The surface our binder covers is a mostly helical face of the target, an AAA family ATPase from Bacillales, and the sequence shown may be only one domain of it. Acidic and basic side chains crowd this face, with a few greasy ones set among them. The binder is a 75-residue minibinder built from four helices. Every structure and every outcome I describe is computed; nobody has measured this binding, so please hear each verdict as a prediction.

The target reads: MENEGQKSTIYLISGPVGVGKSTTSLTLAQTLKNCVLIEGDNILKMLEYGAETEWEDRLRITWDNILSITRNFLVNGYNIVIDFVVEEELEWFCRNLSDLPVTLNYVVLTAEKEQLFERIRMRGDSDSIERSLCLLNKLTSTPSNRPFLLKTTYKSTAEIVETIMNGRDFKVIV

The starting binder reads: SRRLTREELNFYLAVIELAAAERGREGASYPLADARADVAEYANSPDPEIREQAERVLDGYSEAEWRDFFDRRSQ

Predicted structure:
Amino acid sequence: MENEGQKSTIYLISGPVGVGKSTTSLTLAQTLKNCVLIEGDNILKMLEYGAETEWEDRLRITWDNILSITRNFLVNGYNIVIDFVVEEELEWFCRNLSDLPVTLNYVVLTAEKEQLFERIRMRGDSDSIERSLCLLNKLTSTPSNRPFLLKTTYKSTAEIVETIMNGRDFKVIV
Amino acid sequence: SRRLTREELNFYLAVIELAAAERGREGASYPLADARADVAEYANSPDPEIREQAERVLDGYSEAEWRDFFDRRSQ
Repeated sequence: MENEGQKSTIYLISGPVGVGKSTTSLTLAQTLKNCVLIEGDNILKMLEYGAETEWEDRLRITWDNILSITRNFLVNGYNIVIDFVVEEELEWFCRNLSDLPVTLNYVVLTAEKEQLFERIRMRGDSDSIERSLCLLNKLTSTPSNRPFLLKTTYKSTAEIVETIMNGRDFKVIV
Repeated sequence: SRRLTREELNFYLAVIELAAAERGREGASYPLADARADVAEYANSPDPEIREQAERVLDGYSEAEWRDFFDRRSQ
């Protein structure tokens, strides 16, 4: 590997639907040097065209594929932004990268409940409102997420990305 | 879509919390009885549409009724 001894950086961006994960992740990936973007929802979507798979297996298979793709990009020397909701998977994901020289940053984007509701409603995505607000509550109430929470309310995408890139608090200690 | 009044916003948030509690969703903020009580306060709203919707929701709503409810507000 030409970059043996260099550490790749991974940013794992979580948060409820409608919080701005995709915009933040795209901007972050475009700001970082030599970076690829993995949109987890696009991988999950592959199972939705006819596969008859229970939800828990869909999520597990999706994470297995995200891990495999992540490892492939890492050995080819890329930095990585991953855009996908993280619930119980962080510790497992970290363990399965522990053999590689990587720095992992974890960010959980949040917003005020009212702002999130209005954003989703105004975009015409009303079917996602209940799921998004429930997920917001779960993510913000999970004690292990507390060091990684980043409130996006009243911040521009540029401000959010700057905070992520400069924040030492987002580094996951394995 | 137009901006919601404060009462409309608070009503929709209360109804969404009730839906989460009724379904036993992980991440629901309140016990079911509290969520129902919050929505029941809107049966006294000065807005006749909110009063009607509160009563309908408390009686139980289908997925189609939910879609109709949000689609009307999002246009």

On the target, keep an eye on Phe117, Met122, Ile129 and Leu133, the greasy spots, and on the charges around them: Lys113, Glu114, Glu118, Arg121, Glu130, Arg131 and Lys138. The model cannot place the starting binder on this surface with any confidence, so we begin without knowing what its residues touch. It is our first reference.

The first step is Tyr12→Phe + Arg67→Ser. Tyr12 is in helix 1 and Arg67 in helix 4, and what either touches is unresolved. Of the two, the reference and this variant, the better predicted binder is neither, so the reference stays. The new side chains have no trusted position either. Phe keeps the aromatic ring of Tyr and drops only its hydroxyl, which may be why so little changes.

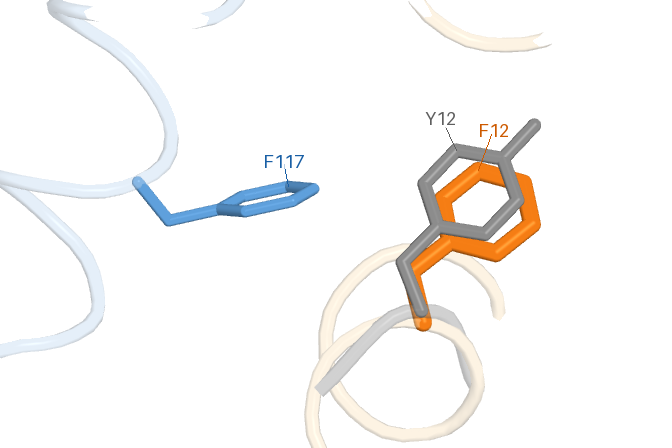
Close-up of Tyr12→Phe near the target's Phe117, with the old side chain in gray, the new one in orange and the target's residue in blue. Dashes in these pictures mark polar contacts in a single prediction; the description keeps to bonds found in a majority of the models.

Next comes Arg25→Gln + Glu26→Thr + Gly27→Asp, three neighbors in the loop after helix 1, again with no reliable contacts to report. Binding-wise, this variant is predicted to be impaired, and the reference stays. The new loop has no dependable placement. The step removes one positive and one negative charge and adds a negative one nearby, so a disturbed charge pattern is a fair guess, but the three mutations cannot be separated.

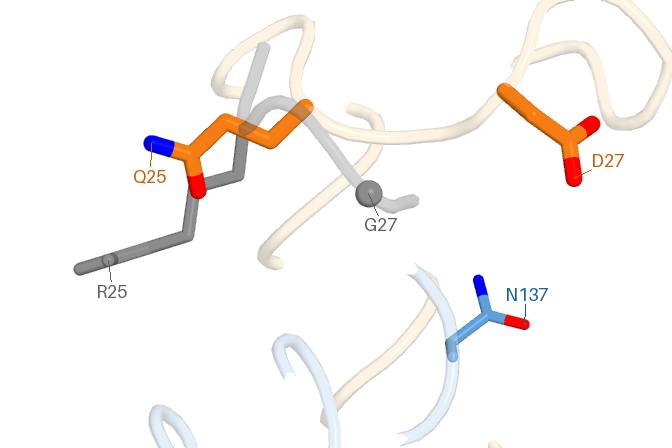
Close-up of Gly27→Asp and Arg25→Gln near the target's Asn137, with the old binder laid onto the new pose.

Now Leu13→Lys + Ala19→Arg in helix 1, plus Phe70→Trp in helix 4. The reference still gives no trusted contacts for any of them. The predicted binding call for this trio is a loss, and the reference is kept. Nothing firm can be said about the new contacts. Two uncharged residues become positively charged, which may cost greasy contact, while Trp at least stays aromatic.

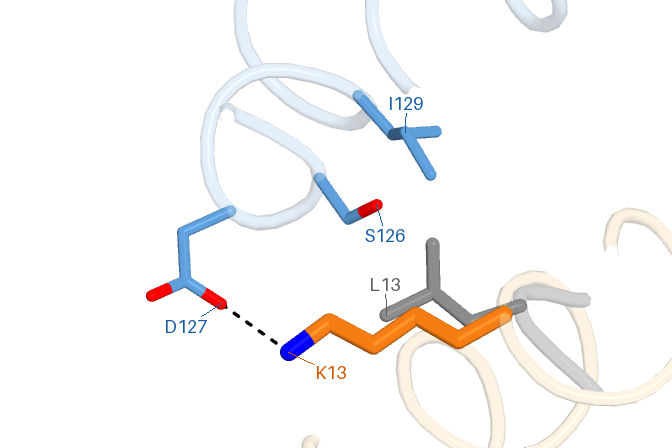
Close-up of Leu13→Lys near the target's Ser126, Asp127 and Ile129, with the old binder laid onto the new pose.

The following step is Ile16→Val + Arg23→Leu, both in helix 1, with Phe70→Met in helix 4. Their old partners are unknown. Of the two, the better predicted binder is the reference, which carries on. The new contacts are equally uncertain. Ile to Val is a small trim, whereas the other two mutations remove a charge and an aromatic ring, so suspicion falls there first, without proof.

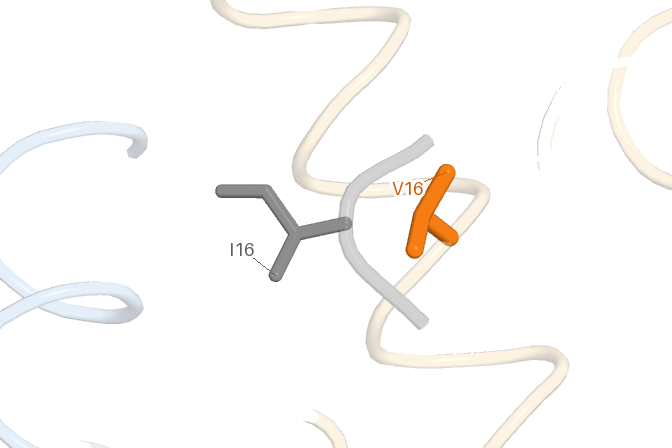
Close-up of Ile16→Val with the old binder laid onto the new pose; no target residue is close enough to be drawn.

We turn to Ser1→Gln at the very start of the chain, Phe11→Ala in helix 1 and Phe70→Tyr in helix 4, all three without a settled role at the interface. Binding-wise, the variant is again predicted to be impaired, and the reference holds. The model offers no trusted new contacts. Phe11→Ala strips away a whole ring, the largest change in bulk here, and may weigh most.

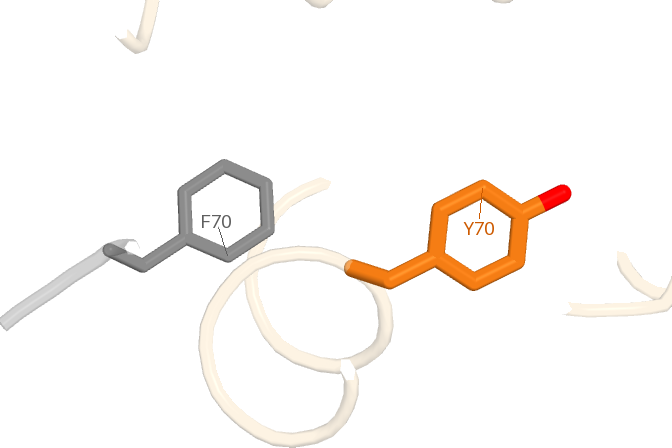
Close-up of Phe70→Tyr with the old binder laid onto the new pose; no target residue is close enough to be drawn.

Then Leu4→Arg, in the loop before helix 1, together with Leu9→Ala inside that helix. What the two leucines touch is not yet clear. The predicted call is a loss, so the reference remains. The replacements cannot be placed with confidence. Both mutations give up greasy surface, one for a charge and one for a much smaller side chain, and that shared feature is the likeliest reason.

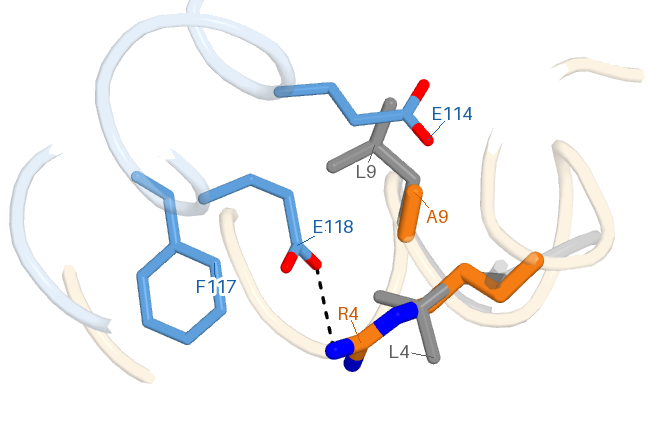
Close-up of Leu4→Arg and Leu9→Ala near the target's Glu114, Phe117 and Glu118, with the old binder laid onto the new pose.

A lighter pair follows: Ser1→Gln, which we have met before, and Glu26→Ser in the loop after helix 1. Neither old residue has a known partner. Between the reference and this variant, the better predicted binder is neither, and the reference stays. The new contacts are unresolved too, so the structure does not explain the tie.

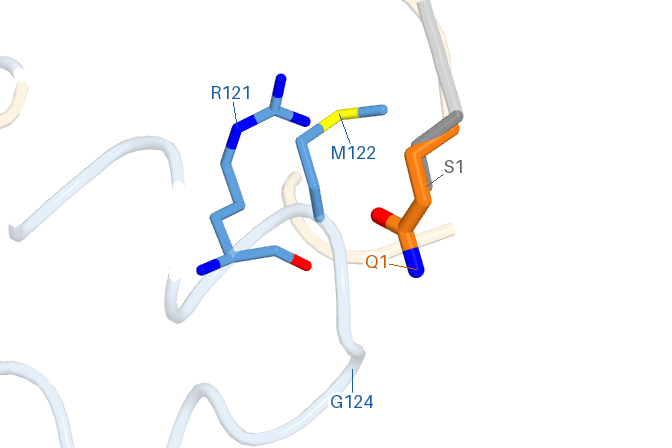
Close-up of Ser1→Gln near the target's Arg121, Met122 and Gly124.

Next is Arg2→Trp near the front end, Arg23→Met late in helix 1 and Phe70→Ile in helix 4, once more with unknown starting contacts. Binding-wise, this variant is predicted to be impaired, and the reference is unchanged. No new contact can be trusted. Two positive charges disappear, which may matter on a surface with several glutamates, but Phe70 also loses its ring, so the cause stays open.

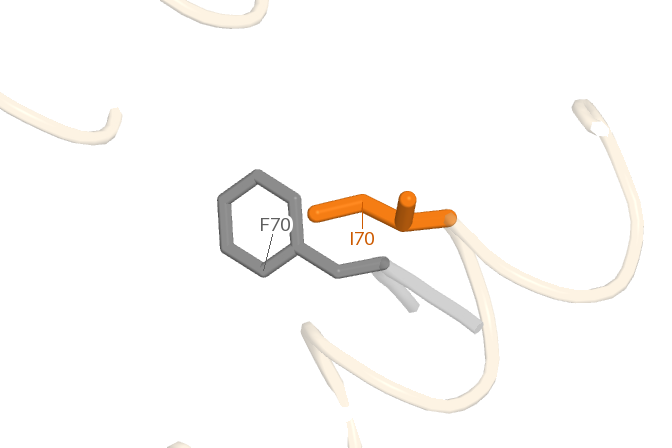
Close-up of Phe70→Ile with the old binder laid onto the new pose; no target residue is close enough to be drawn.

Now Ser1→Pro + Ile16→Val + Glu52→Ala, at the front end, in helix 1 and in helix 3. In the reference none of the three has a trusted partner. The predicted binding call is a gain, and this variant becomes the new reference. Pro1 now rests against Met122, and Val16 sits among Phe117, Glu130 and Leu133, while Ala52 makes no steady contact with the target. Greasy side chains meeting greasy ones is a plausible reason. Val16 was also present in an earlier losing combination, so it cannot claim the credit alone.

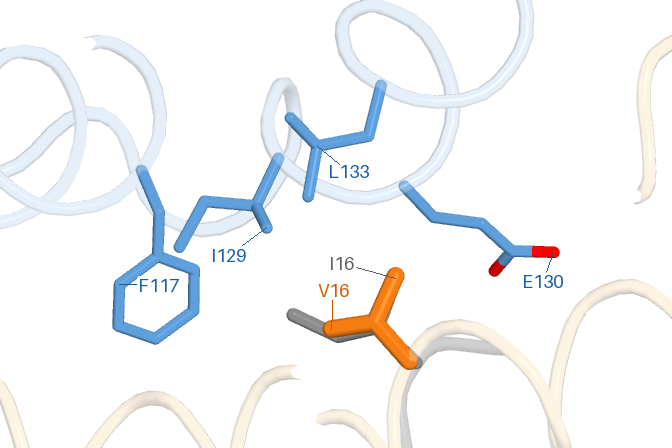
Close-up of Ile16→Val near the target's Phe117, Ile129, Glu130 and Leu133.

With contacts now visible, we try Leu13→Met + Glu26→Gly. Leu13 lies against Glu114 and Phe117; Glu26 forms a salt bridge with Lys138. Of the two, the better predicted binder is the reference, and it stays. The variant's own contacts are not reliable. Met is still greasy, but Gly has no side chain to answer Lys138, so the lost salt bridge is a reasonable suspect.

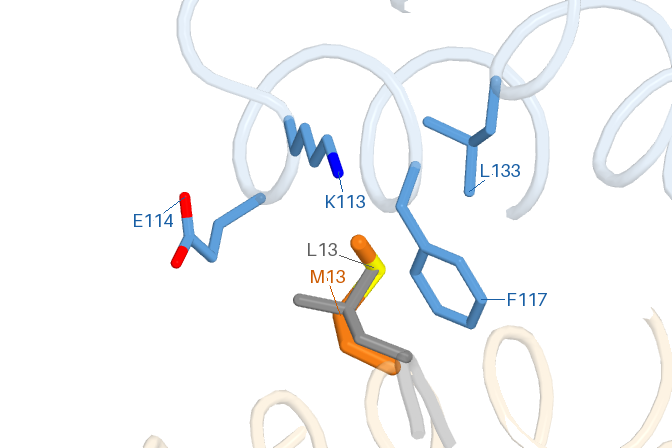
Close-up of Leu13→Met near the target's Lys113, Glu114, Phe117 and Leu133.

The next step is Leu4→Ile + Leu13→Glu + Ser74→Val. Leu4 covers Glu118 and Arg121, Leu13 is on Glu114 and Phe117, and Ser74, in helix 4, only grazes Arg121 and Ser126. Binding-wise, the variant is predicted to be badly impaired, and the reference stays. No trusted contacts replace the old ones. Glu13 would put a negative charge where Leu13 met Glu114, and like charges repel, which probably contributes.

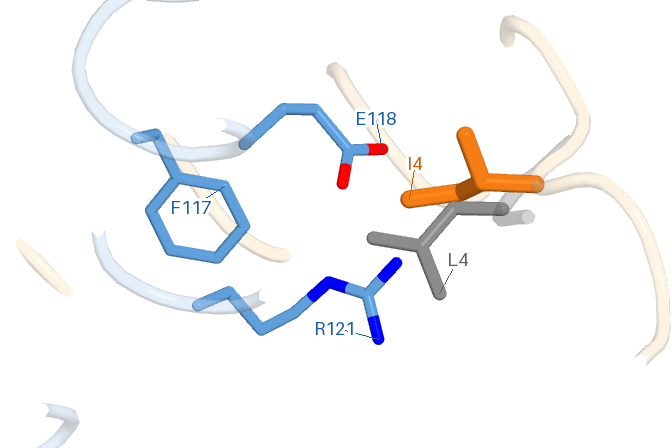
Close-up of Leu4→Ile near the target's Phe117, Glu118 and Arg121, with the variant laid onto the earlier design's pose.

Here is Leu9→Asp + Ser29→Gln. Leu9, in helix 1, nestles against Glu114 and Phe117, while Ser29, in the loop beyond, has only a light touch on Lys113 and Asn137. The predicted call is a large loss, and the reference is retained. The new side chains have no confident placement. Asp9 would bring a negative charge toward Glu114 and offer Phe117 little grease, the likelier source of trouble.

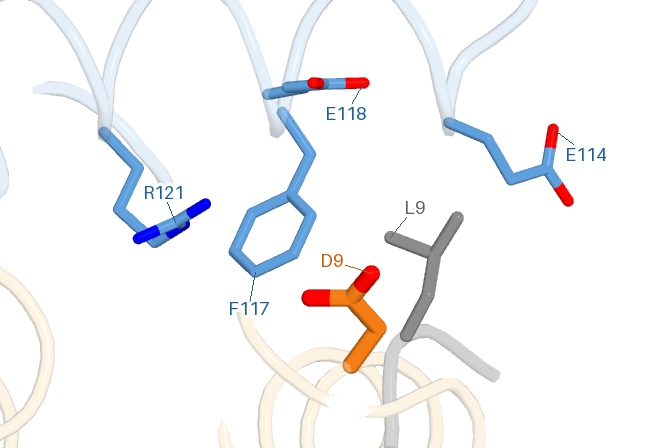
Close-up of Leu9→Asp near the target's Glu114, Phe117, Glu118 and Arg121.

Charge is the theme of Ala20→Arg + Arg25→Leu + Glu26→Arg. Ala20 touches Glu130; Arg25 lies along Glu130 and Cys134 and has a salt bridge with Glu130; Glu26 pairs with Lys138. Of the two, the better predicted binder is the reference, by a wide margin, and it stays. None of the new contacts is dependable. Arg26 would set a positive charge by Lys138, and Leu25 cannot pair with Glu130, so lost charge matching fits well.

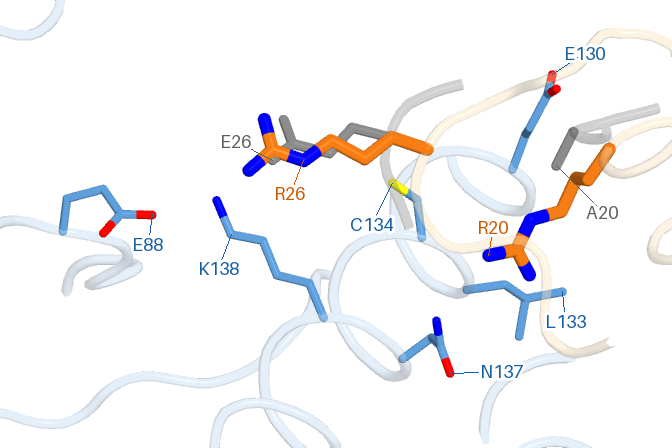
Close-up of Glu26→Arg and Ala20→Arg near the target's Glu88, Glu130, Leu133, Cys134, Asn137 and Lys138.

We return to the front of the binder with Pro1→Arg + Leu9→Ile + Tyr12→His. Pro1 is on Met122, Leu9 on Glu114 and Phe117, and Tyr12 on Phe117. Binding-wise, this variant is predicted to be impaired, and the reference continues. Its contacts cannot be trusted. Leu to Ile keeps the grease, but Arg1 and His12 are more polar than the residues they replace, which may weaken the hold on Met122 and Phe117.

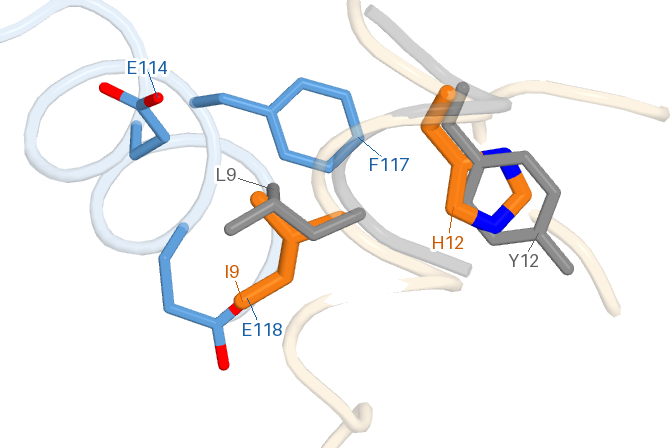
Close-up of Leu9→Ile and Tyr12→His near the target's Glu114, Phe117 and Glu118.

Now Ser29→Val + Ala43→Leu + Arg73→Ile. Ser29 just grazes Lys113 and Asn137, Ala43 in helix 2 has no steady contact, and Arg73 in helix 4 reaches Arg121 through a backbone hydrogen bond. The predicted binding call is a large gain, and this variant becomes the reference. Val29 settles against Asn137, and Ile73 covers Phe117 and Ile129 while its backbone bond remains. Leu43 still touches nothing steadily. Elsewhere, Arg23 and Phe70 gain contact with Glu130, and Arg25 with Arg131, though Val16 gives up Phe117 and Leu133. Added greasy cover from Ile73 is a likely part of the reason.

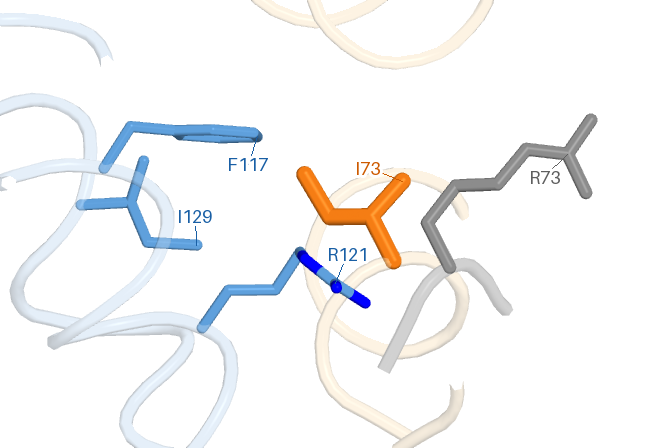
Close-up of Arg73→Ile near the target's Phe117, Arg121 and Ile129.

One more step: Glu17→Asp + Arg67→Lys. Glu17, in helix 1, holds a salt bridge with Lys113, and Arg67, in helix 4, makes no steady contact. Of the two, the better predicted binder is the variant, which takes over as the reference. Asp17 keeps the salt bridge, Lys67 still touches nothing steadily, and Leu13 gains contact with Lys113. Against that, the binder's Asp71 now sits near the target's Asp127, a pairing of like charges. Both mutations conserve charge, and the contacts only partly explain the gain.

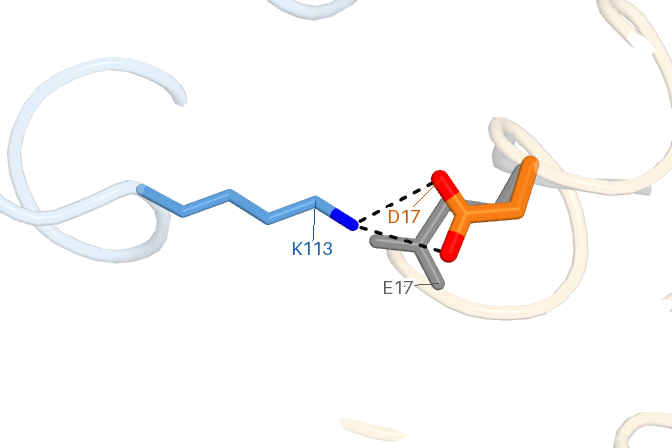
Close-up of Glu17→Asp near the target's Lys113.

That last variant is the overall best, predicted to bind far better than the starting design, and the model places it with confidence.

The final binder reads: PRRLTREELNFYLAVVDLAAAERGREGAVYPLADARADVAEYLNSPDPEIRAQAERVLDGYSEAEWKDFFDRISQ

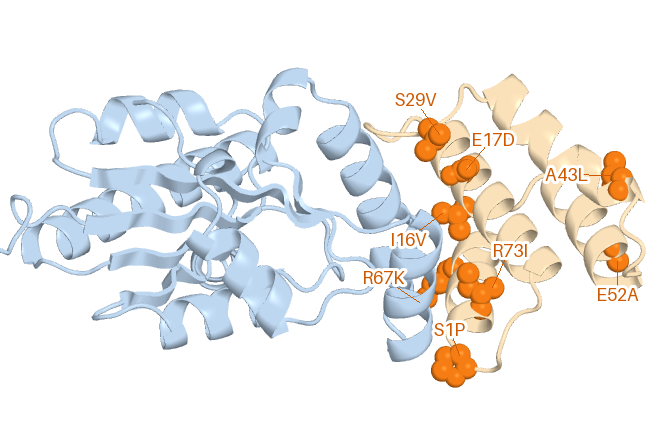
The whole final complex, with the target in pale blue, the binder in pale orange and the side chains that differ from the start as orange spheres.

So what does this target want? The predictions favor a greasy stripe along helix 1. Leu9, Tyr12 and Leu13 gather around Phe117, and Val16 lies by Ile129 and Glu130. Every replacement tried at Leu9 or Leu13 belongs to a losing combination, even the greasy ones, though none was tested alone. At 12, Phe looks tolerable and His doubtful. From helix 4, Phe70 and Ile73 cover Ile129; four different replacements of Phe70 all sit in losing company.

Around that stripe, charges should match. An acid at 17 suits Lys113, Arg23 and Arg25 suit Glu130, and Glu26 suits Lys138. Ser26 did come out even early on, before any placement could be trusted, so that lesson is softer. At the edges, the predictions favor Pro1 by Met122, Leu4 by Arg121 and Val29 by Asn137.

What to avoid, then, is an acid facing Glu114, a base facing Lys138, or polar groups where Phe117 wants grease. The final design still has Glu26 near the target's Glu87 and Asp71 near Asp127, although Asp71 also hydrogen-bonds to Ser126. Those two spots deserve a careful look in any further design.